# Fitting an antibody Fv to a thioredoxin family protein

A methionine sits on a surface loop of a thioredoxin family protein from Burkholderiales, offering a flexible, nonpolar side chain to whatever approaches. Beside it lies a helix bearing both hydrophobic residues and arginines. This protein is our target, and the binder is an antibody Fv, with chains VH and VL.

The target sequence: MDIKVLGTGCANCKATIALIDQVAQAKGVTVTLEKIEELRDIMRYGIMSTPGVVINGKVVHAGGVPSRDKIEQWFTANA

The starting design: VH: EVQLVESGGGLVKPGGSLKLSCAASGFTFSIYNMSWVRQTPEKRLEWVAMINSDGSKKYYPDSVKGRFTISRDNAKNTLYLQMSSLRSEDTAMYYCARLKFLDDDAYWGQGTLVTVSS VL: DIQMTQSPASQSASLGESVTITCLASQTISDDLAWYQQKPGKSPQLLIYATDNLADGVPSRFSGSGSGTKFSFKISSLQAEDFVSYYCQQYGGNRLTFGGGTKLEIK

The two are predicted to dock like this:
């Protein structure tokens, strides 16, 4: 499962990556995570705030640390 | 210095169409997302549209979806808003904006007035 | 869409006093909450982003706080130029909604 996290290395961005890893491990899902940190690249995804999360080319989250429940839904929807 | 200058506002009858323009200067326009925000006569602020840097993604609130189209010409450093099926509640000052993102500051134009009246 | 209920709609105060303006979100939101100032005849100017971060050049008498559904904006030691209008704005989830505004008037 390929996930992109959009944002600079801010606290919310780091927390988001850590939580995705925790949920993936708990559900036994293999995740390929890519960090997108350059302004030009982030802007092409059309988000208004970071962190952004992109799954299958779609922005599924923009702004603040996503809840654990929201992350669990991403893995369920893509199972 | 960053400048955003809107134009194309005017008086139009209900059901009519109008195209707004925003000339951008003082920054690399082609790498930023851009927005239109309007202010009604009652002083309410309403987001109207956003377009990503290459124009491939466009977002609208339900109130204007299907009637308004945001677009951009990166070669001309110009943002557009095509408005159609205009209603009296679309009467507002329309602002072109580059909103706050990461370390980059927010900038708004002076606005252009659209009046929809019989 | 998330509705932002801003209160009060207007507030009278004297120079040197402090005022607090509140925005309530219709559902829990992230810290993606901004405050704008608007002087008559001008476009809005950003004062605060991400709940409590001052934009560049904004005086320290302006502050923000809050989480969840309730967010506050405070002006300490009011100056004459502060008697204008203020708006909150949420910008999470790739959607923008504004509060109804607060007009601050000098007594």
């Amino acid at each position: 499962m390929d996930i992109k996290v959009l944002g600079t290395g801010c606290a919310n961005c780091k927390a988001t990556i850590a939580l995705i890893d925790q949920v993936a491990q708990a559900k036994g899902v293999t995740v390929t995570l890519e960090k997108i940190e350059e302004l030009r690249d982030i802007m092409r995804y059309g988000i208004m705030s970071t962190p952004g999360v992109v799954i299958n080319g779609k922005v599924v989250h923009a702004g603040g640390v996503p809840s654990r429940d929201k992350i669990e839904q991403w893995f369920t929807a893509n199972a | 210095e960053v400048q955003l200058v809107e134009s194309g506002g005017g008086l139009v009858k209900p059901g009519g169409s109008l195209k707004l323009s925003c000339a951008a200067s003082g920054f690399t326009f082609s790498i930023y997302n851009m927005s239109w925000v309007r202010q009604t006569p009652e002083k309410r602020l309403e987001w109207v549209a956003m377009i990503n840097s290459d124009g491939s993604k466009k977002y609208y609130p339900d109130s204007v979806k299907g009637r308004f189209t945001i677009s951009r010409d990166n070669a001309k450093n110009t943002l557009y808003l095509q408005m159609s099926s205009l209603r009296s509640e679309d009467t507002a000052m329309y602002y072109c904006a580059r909103l706050k993102f990461l370390d980059d500051d927010a900038y708004w134009g002076q606005g252009t007035l659209v009046t929809v009246s019989s | 869409d998330i509705q932002m209920t801003q209160s009060p709609a207007s507030q009278s105060a004297s120079l040197g006093e402090s005022v607090t303006i509140t925005c309530l979100a219709s559902q829990t939101i992230s810290d993606d909450l901004a405050w704008y100032q608007q002087k008559p005849g001008k476009s809005p100017q950003l004062l605060i982003y991400a709940t409590d971060n001052l934009a560049d050049g904004v005086p320290s008498r302006f502050s923000g706080s809050g989480s969840g559904t309730k967010f506050s904006f405070k002006i300490s030691s009011l100056q004459a130029e502060d008697f204008v209008s203020y708006y909150c704005q949420q910008y999470g989830g790739n959607r923008l909604t504004f509060g109804g505004g607060t007009k601050l008037e000098i007594k």

Every structure here, and every rise or fall in binding, comes from computation and has not been checked by experiment. Numbering runs sequentially along each chain, without an antibody scheme. Binder residues carry VH or VL, and all others belong to the target. Each mutant is made from the working design, the best so far, and compared with it.

## VH loops along the target helix

What happens with VH I31F/N52K? VH Ile31, in CDR-H1, rests against Arg40, while VH Asn52, in CDR-H2, hydrogen-bonds to the backbone of Arg44. Predicted affinity falls steeply, and the mutant cannot be placed on the target with confidence. Lysine may forfeit the hydrogen bond while bringing positive charge near an arginine, and phenylalanine may crowd the helix, but we cannot divide the blame.

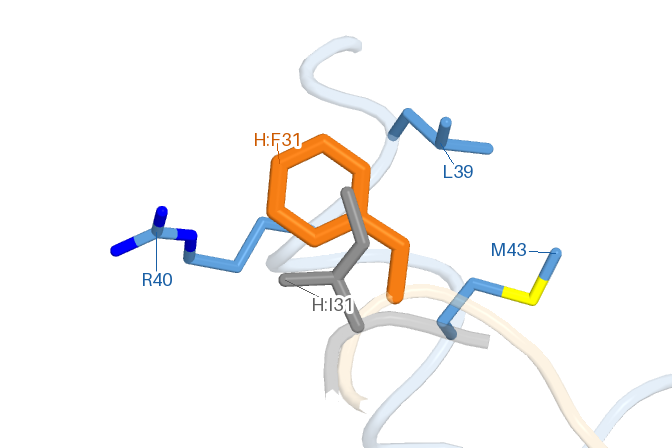
VH I31F, overlaid on the earlier pose near Leu39, Arg40 and Met43, with the old side chain gray, the new one orange and target residues blue. Each close-up shows one of several predicted models, with close polar atoms joined by dashes; the discussion ignores those that don't recur across predictions.

How about VH Y32G with VL R95E? The tyrosine lies against Leu39 and Met43, and the arginine, in CDR-L3, only grazes Met48, the loop methionine. This pair is predicted to be very harmful, and no reliable complex emerges. Stripping an aromatic ring from a hydrophobic patch is a plausible cause, although the charge reversal in VL could contribute.

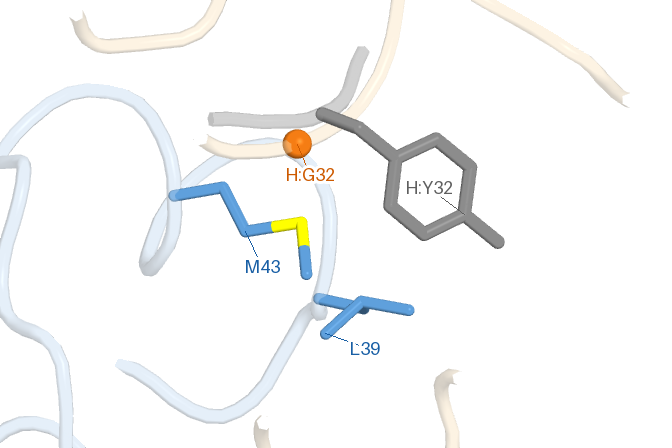
VH Y32G beside the target's Leu39 and Met43.

What does VH T28D do, at a CDR-H1 threonine with no lasting target contact? Computed binding stays about level, and the swap is not kept. The aspartate just reaches Arg40. Opposite charges attract, but so marginal a contact is probably worth little when water competes for both partners.

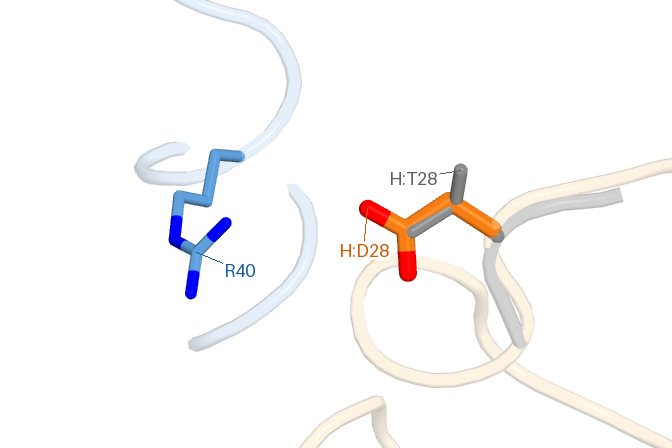
VH T28D and the target's Arg40.

Return to the tyrosine over Leu39 and Met43: what would you expect of VH Y32W? It is predicted to be harmless but no improvement, so tyrosine stays. Tryptophan covers the same residues. This patch seems to accept either aromatic ring without rewarding the larger one.

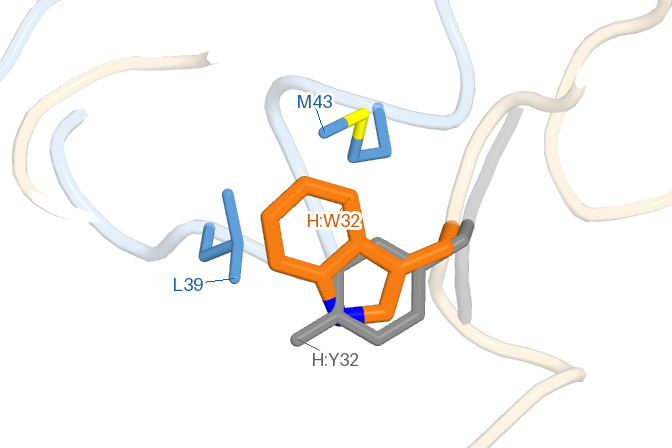
VH Y32W with Leu39 and Met43 of the target.

In CDR-H2, VH Tyr59 leans on Gly46. Where does VH Y59H land? It scores about even with the working design and is set aside. Histidine hydrogen-bonds to the Gly46 backbone and touches Met48, while VL Asn94 loses its contact with Ile47 and its hydrogen bonds to the backbone of Gly46 and Met48. The gains and losses may roughly cancel.

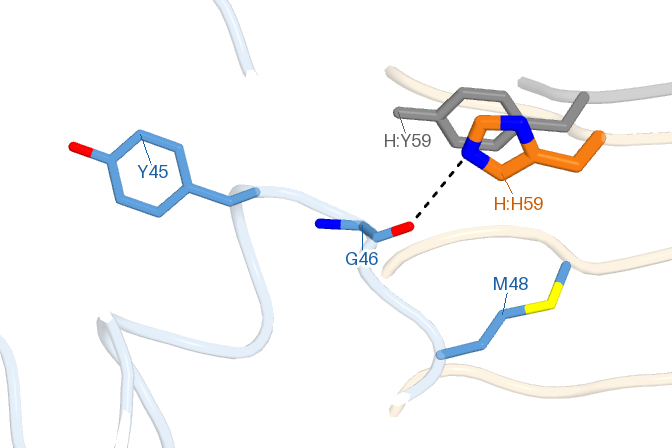
VH Y59H near the target's Tyr45, Gly46 and Met48.

What follows from VH N33D/L102Q? VH Asn33, in CDR-H1, touches Met43 and hydrogen-bonds to the Ile47 backbone, and VH Leu102, in CDR-H3, sits against Thr50. The modelled interaction gets much weaker, leaving no trustworthy geometry to inspect. Aspartate lacks the hydrogen-bond donor of asparagine, and glutamine makes a nonpolar contact polar. Either change, or both, could be responsible.

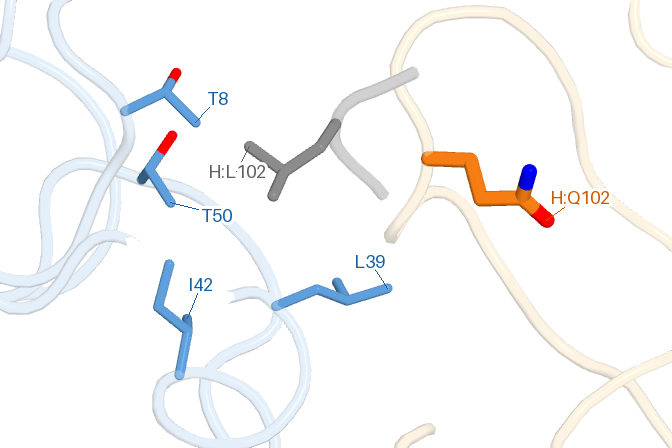
VH L102Q, superimposed on the earlier pose, among Thr8, Leu39, Ile42 and Thr50.

VH Ser53, in CDR-H2, brushes Met43 and Arg44. How does VH S53D fare? Computed binding goes down. The new aspartate does form a salt bridge with Arg44, as does VH Asp54, and VH Lys57 gains a hydrogen bond to the backbone of the target's Gly57. However, VH Tyr32 leaves Leu39, and VH Asn33 loses its bond to Ile47. The likely lesson is that new salt bridges can cost more in displaced contacts than they return. The starting design remains the working design.

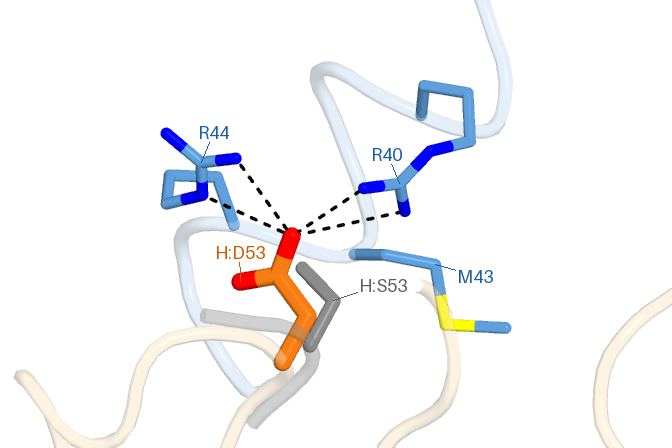
VH S53D alongside Arg40, Met43 and Arg44 of the target.

## CDR-L3 and CDR-H2

What comes of VL Y91I, at a CDR-L3 tyrosine that lies against Ser49? Predicted affinity rises, and this mutant becomes the working design. Isoleucine contacts Met48 instead, and its branched hydrocarbon plausibly suits the nonpolar methionine. VL Asn94 gives up its contacts with Gly46, Ile47 and Met48, which suggests that they are dispensable here.

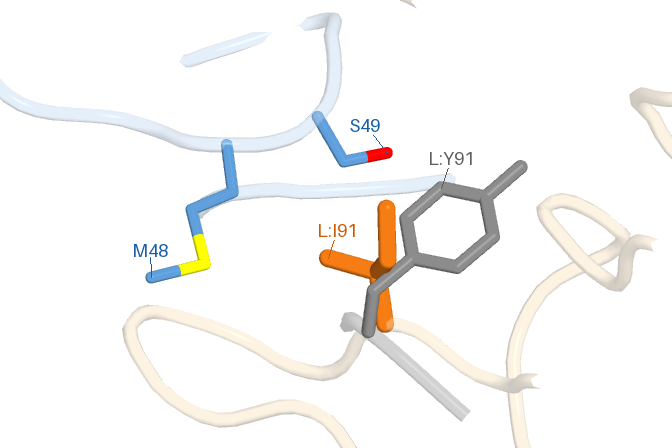
VL Y91I next to the target's Met48 and Ser49.

In this working design, VH Asp54 of CDR-H2 forms a salt bridge with Arg44. What is your guess for VH D54K? The mutant scores far below the working design, and its placement is uncertain. The swap probably turns attraction into repulsion by setting lysine opposite arginine.

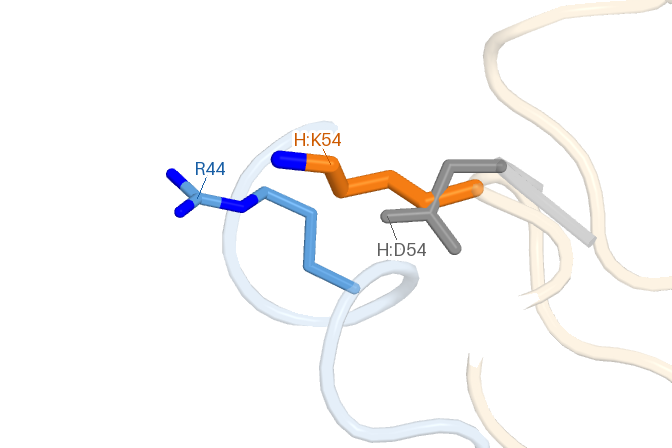
VH D54K and Arg44 of the target.

## CDR-H3 between helix and loop

And VH D54E/F101S? The aspartate pairs with Arg44, while VH Phe101 nestles among Leu39, Ile42 and Met43 of the helix and the loop from Ile47 through Thr50. Computed binding drops sharply, with no dependable model of the complex. Glutamate keeps the negative charge, whereas serine removes a large hydrophobic ring. Suspicion therefore falls on the serine, though this pair cannot settle the matter.

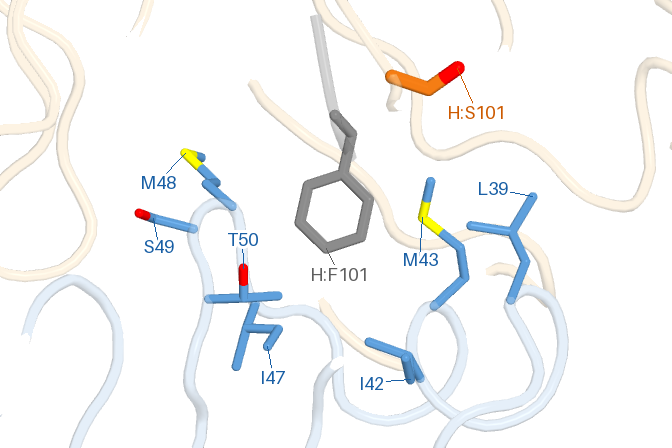
VH F101S, laid over the earlier pose, with Leu39, Ile42, Met43 and Ile47 through Thr50.

Next door, VH Leu102 now touches Thr8 as well as Thr50. What does VH L102M bring? The modelled interaction gets stronger, and the swap joins VL Y91I in the working design. Methionine keeps those contacts and also reaches Ile42. Its unbranched chain can presumably extend farther along the surface while remaining nonpolar.

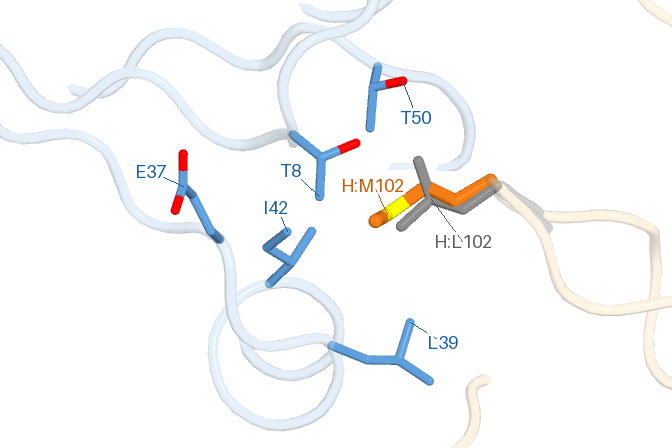
VH L102M among the target's Thr8, Glu37, Leu39, Ile42 and Thr50.

What of VH F101D alone, at the ring that spans helix and loop? It is predicted to be severely harmful, and no convincing bound arrangement is found. This time the effect belongs to a single position. Aspartate would leave much of the ring's space empty and put a charge among largely nonpolar neighbours.

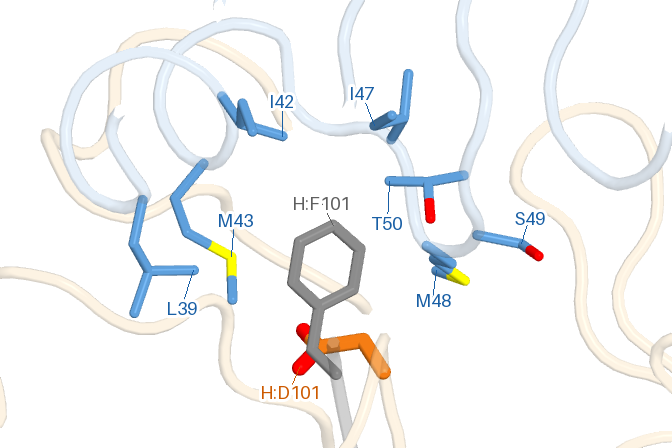
VH F101D with Leu39, Ile42, Met43 and the loop from Ile47 to Thr50.

How does VH N52T/F101V compare, changing that same ring and the asparagine bonded to the Arg44 backbone? Predicted affinity falls a long way. Valine still touches Met43, Met48 and Ser49, and its backbone hydrogen-bonds with Thr50, but Leu39, Ile42 and Ile47 are out of reach. Threonine loses the Arg44 bond and merely skims Met43 and Gly46. VH Lys57 also leaves Tyr45, and VH Tyr59 leaves Met48. A small hydrophobic residue may be unable to fill the ring's place, although the threonine could share the cost.

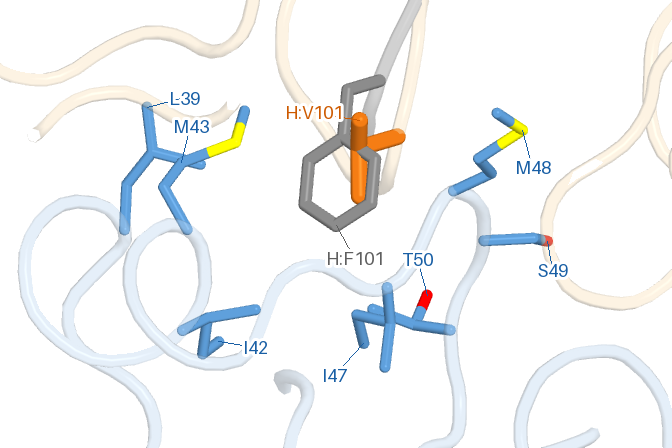
VH F101V amid the target's Leu39, Ile42, Met43 and Ile47 through Thr50.

## The VL side and the helix edge

What do you make of VL S30G/L96T? VL Ser30, in CDR-L1, lightly touches Gly63 and Gly64, and VL Leu96, in CDR-L3, now only grazes Met48. Predicted affinity is essentially unchanged, so neither swap is kept. Glycine has no persistent contact, while threonine settles against Met48. VL Asp32 moves against Ser49 and VL Gly93 forms a backbone-to-backbone hydrogen bond with Met48, but VH Trp47 and VH Tyr59 lose touch with that methionine. It looks like an even trade.

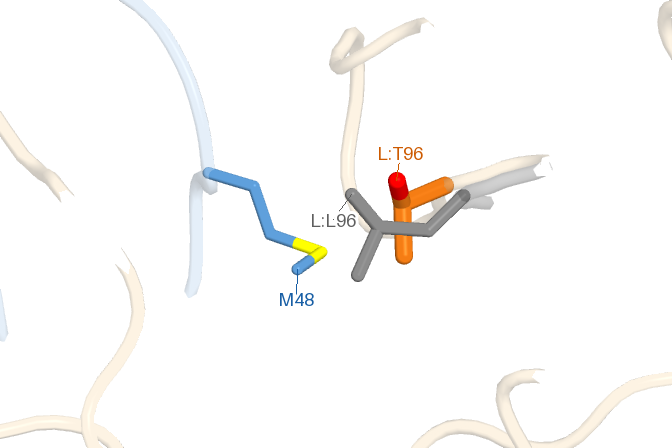
VL L96T beside the target's Met48.

Take the same leucine at the fringe of Met48: what does VL L96E do? The modelled interaction gets weaker. Glutamate lies against Met48, the same VL Asp32 and VL Gly93 contacts appear, and VH Tyr59 again leaves Met48. Since the rearrangement resembles the previous one, the likely penalty is a charge held against a nonpolar side chain.

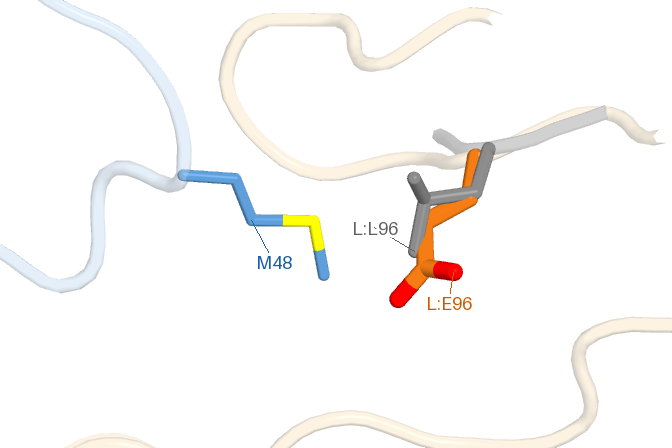
VL L96E with Met48 of the target.

What happens when VH D104E accompanies VL L96S? The aspartate, in CDR-H3, makes only glancing contact with Leu39, as the leucine does with Met48. Computed binding goes up, and both swaps enter the working design. Glutamate rests against Leu39, perhaps thanks to its extra methylene, while the small, neutral serine just brushes Met48. The VL Asp32 contact with Ser49 and the VL Gly93 bond to Met48 appear again, and VH Trp47 and VH Tyr59 release Met48. Those shifts also occurred without a gain in the threonine mutant, so they hardly explain this one, and neither swap can take sole credit.

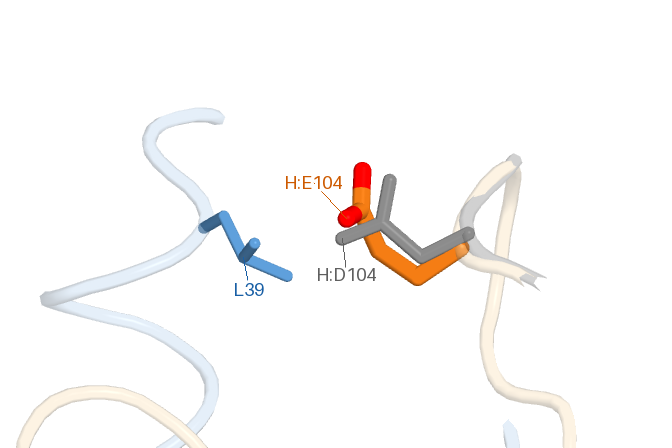
VH D104E near the target's Leu39.

Where would you place VH I31W with VL I91N? The VH isoleucine contacts Arg40, and the VL isoleucine contacts Met48. The mutant scores below the working design. Both new residues keep those partners, and contacts are even added, by VH Asn52 with Arg44, VH Tyr59 with Gly46 and the VL Gly93 backbone with Ala62. The contacts thus do not explain the result. A polar amide beside methionine may be costly, as may the bulk of tryptophan.

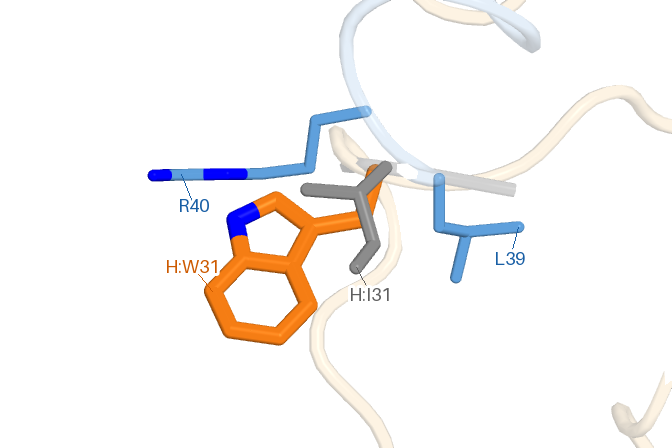
VH I31W beside Leu39 and Arg40 of the target.

VL Gly93, in CDR-L3, holds the Met48 backbone through its own backbone. What is the effect of VL G93L? Predicted affinity falls, and glycine stays. Leucine lies against His61 and Ala62, VH Trp47 regains Met48, and VL Ser30 meets Gly63, but the backbone hydrogen bond is gone. Glycine's small size and flexibility probably allow a close approach that the added contacts cannot replace.

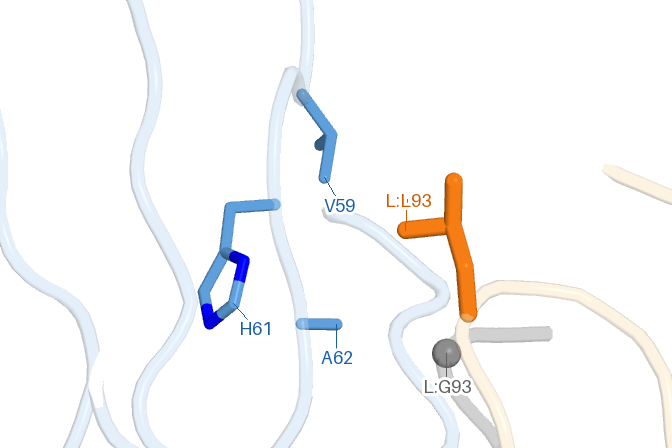
VL G93L near the target's Val59, His61 and Ala62.

## The whole interface

The best design carries VH L102M/D104E and VL Y91I/L96S, and its predicted binding is far stronger than that of the starting design.

Its sequence: VH: EVQLVESGGGLVKPGGSLKLSCAASGFTFSIYNMSWVRQTPEKRLEWVAMINSDGSKKYYPDSVKGRFTISRDNAKNTLYLQMSSLRSEDTAMYYCARLKFMDEDAYWGQGTLVTVSS VL: DIQMTQSPASQSASLGESVTITCLASQTISDDLAWYQQKPGKSPQLLIYATDNLADGVPSRFSGSGSGTKFSFKISSLQAEDFVSYYCQQIGGNRSTFGGGTKLEIK

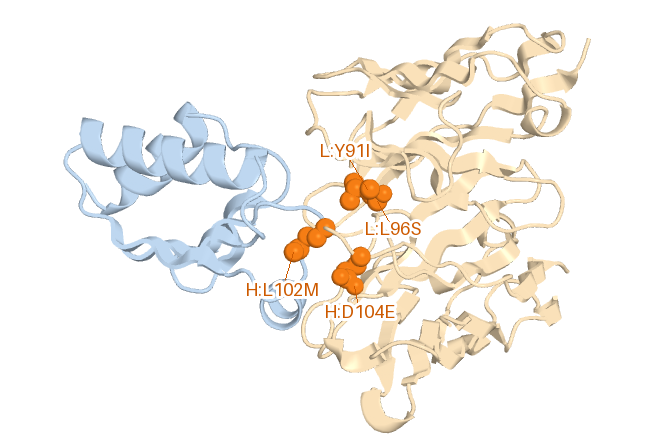
The whole final complex, with the target pale blue, the binder pale orange and side chains that differ from the start as orange spheres.

So what does this target want from a binder? In the confidently modelled final complex, CDR-H3 sits where the helix meets the methionine loop. The predictions favor a large hydrophobic ring at VH 101 and a flexible nonpolar chain at VH 102, reaching Thr8, Leu39, Ile42 and Thr50. Along the helix, they favor an aromatic residue at VH 32 and an acid at VH 54, near Arg44. VH Asn33 and VH Asn52 supply hydrogen bonds to the target backbone, and VH Ile31 rests on Arg40, though each of these is changed only in company with another swap.

Around Met48, the predictions favor an aliphatic side chain at VL 91 and glycine at VL 93, with VL Asp32 hydrogen-bonding to Ser49 and VL Asp31 to Asn12. Serine at VL 96 and glutamate at VH 104 are favored as a pair. The predictions argue against a small or charged residue at VH 101, positive charge at VH 54, negative charge at VL 96 and bulk at VL 93. They also caution against an extra acid at VH 53, whose salt bridge comes with the loss of CDR-H1 contacts.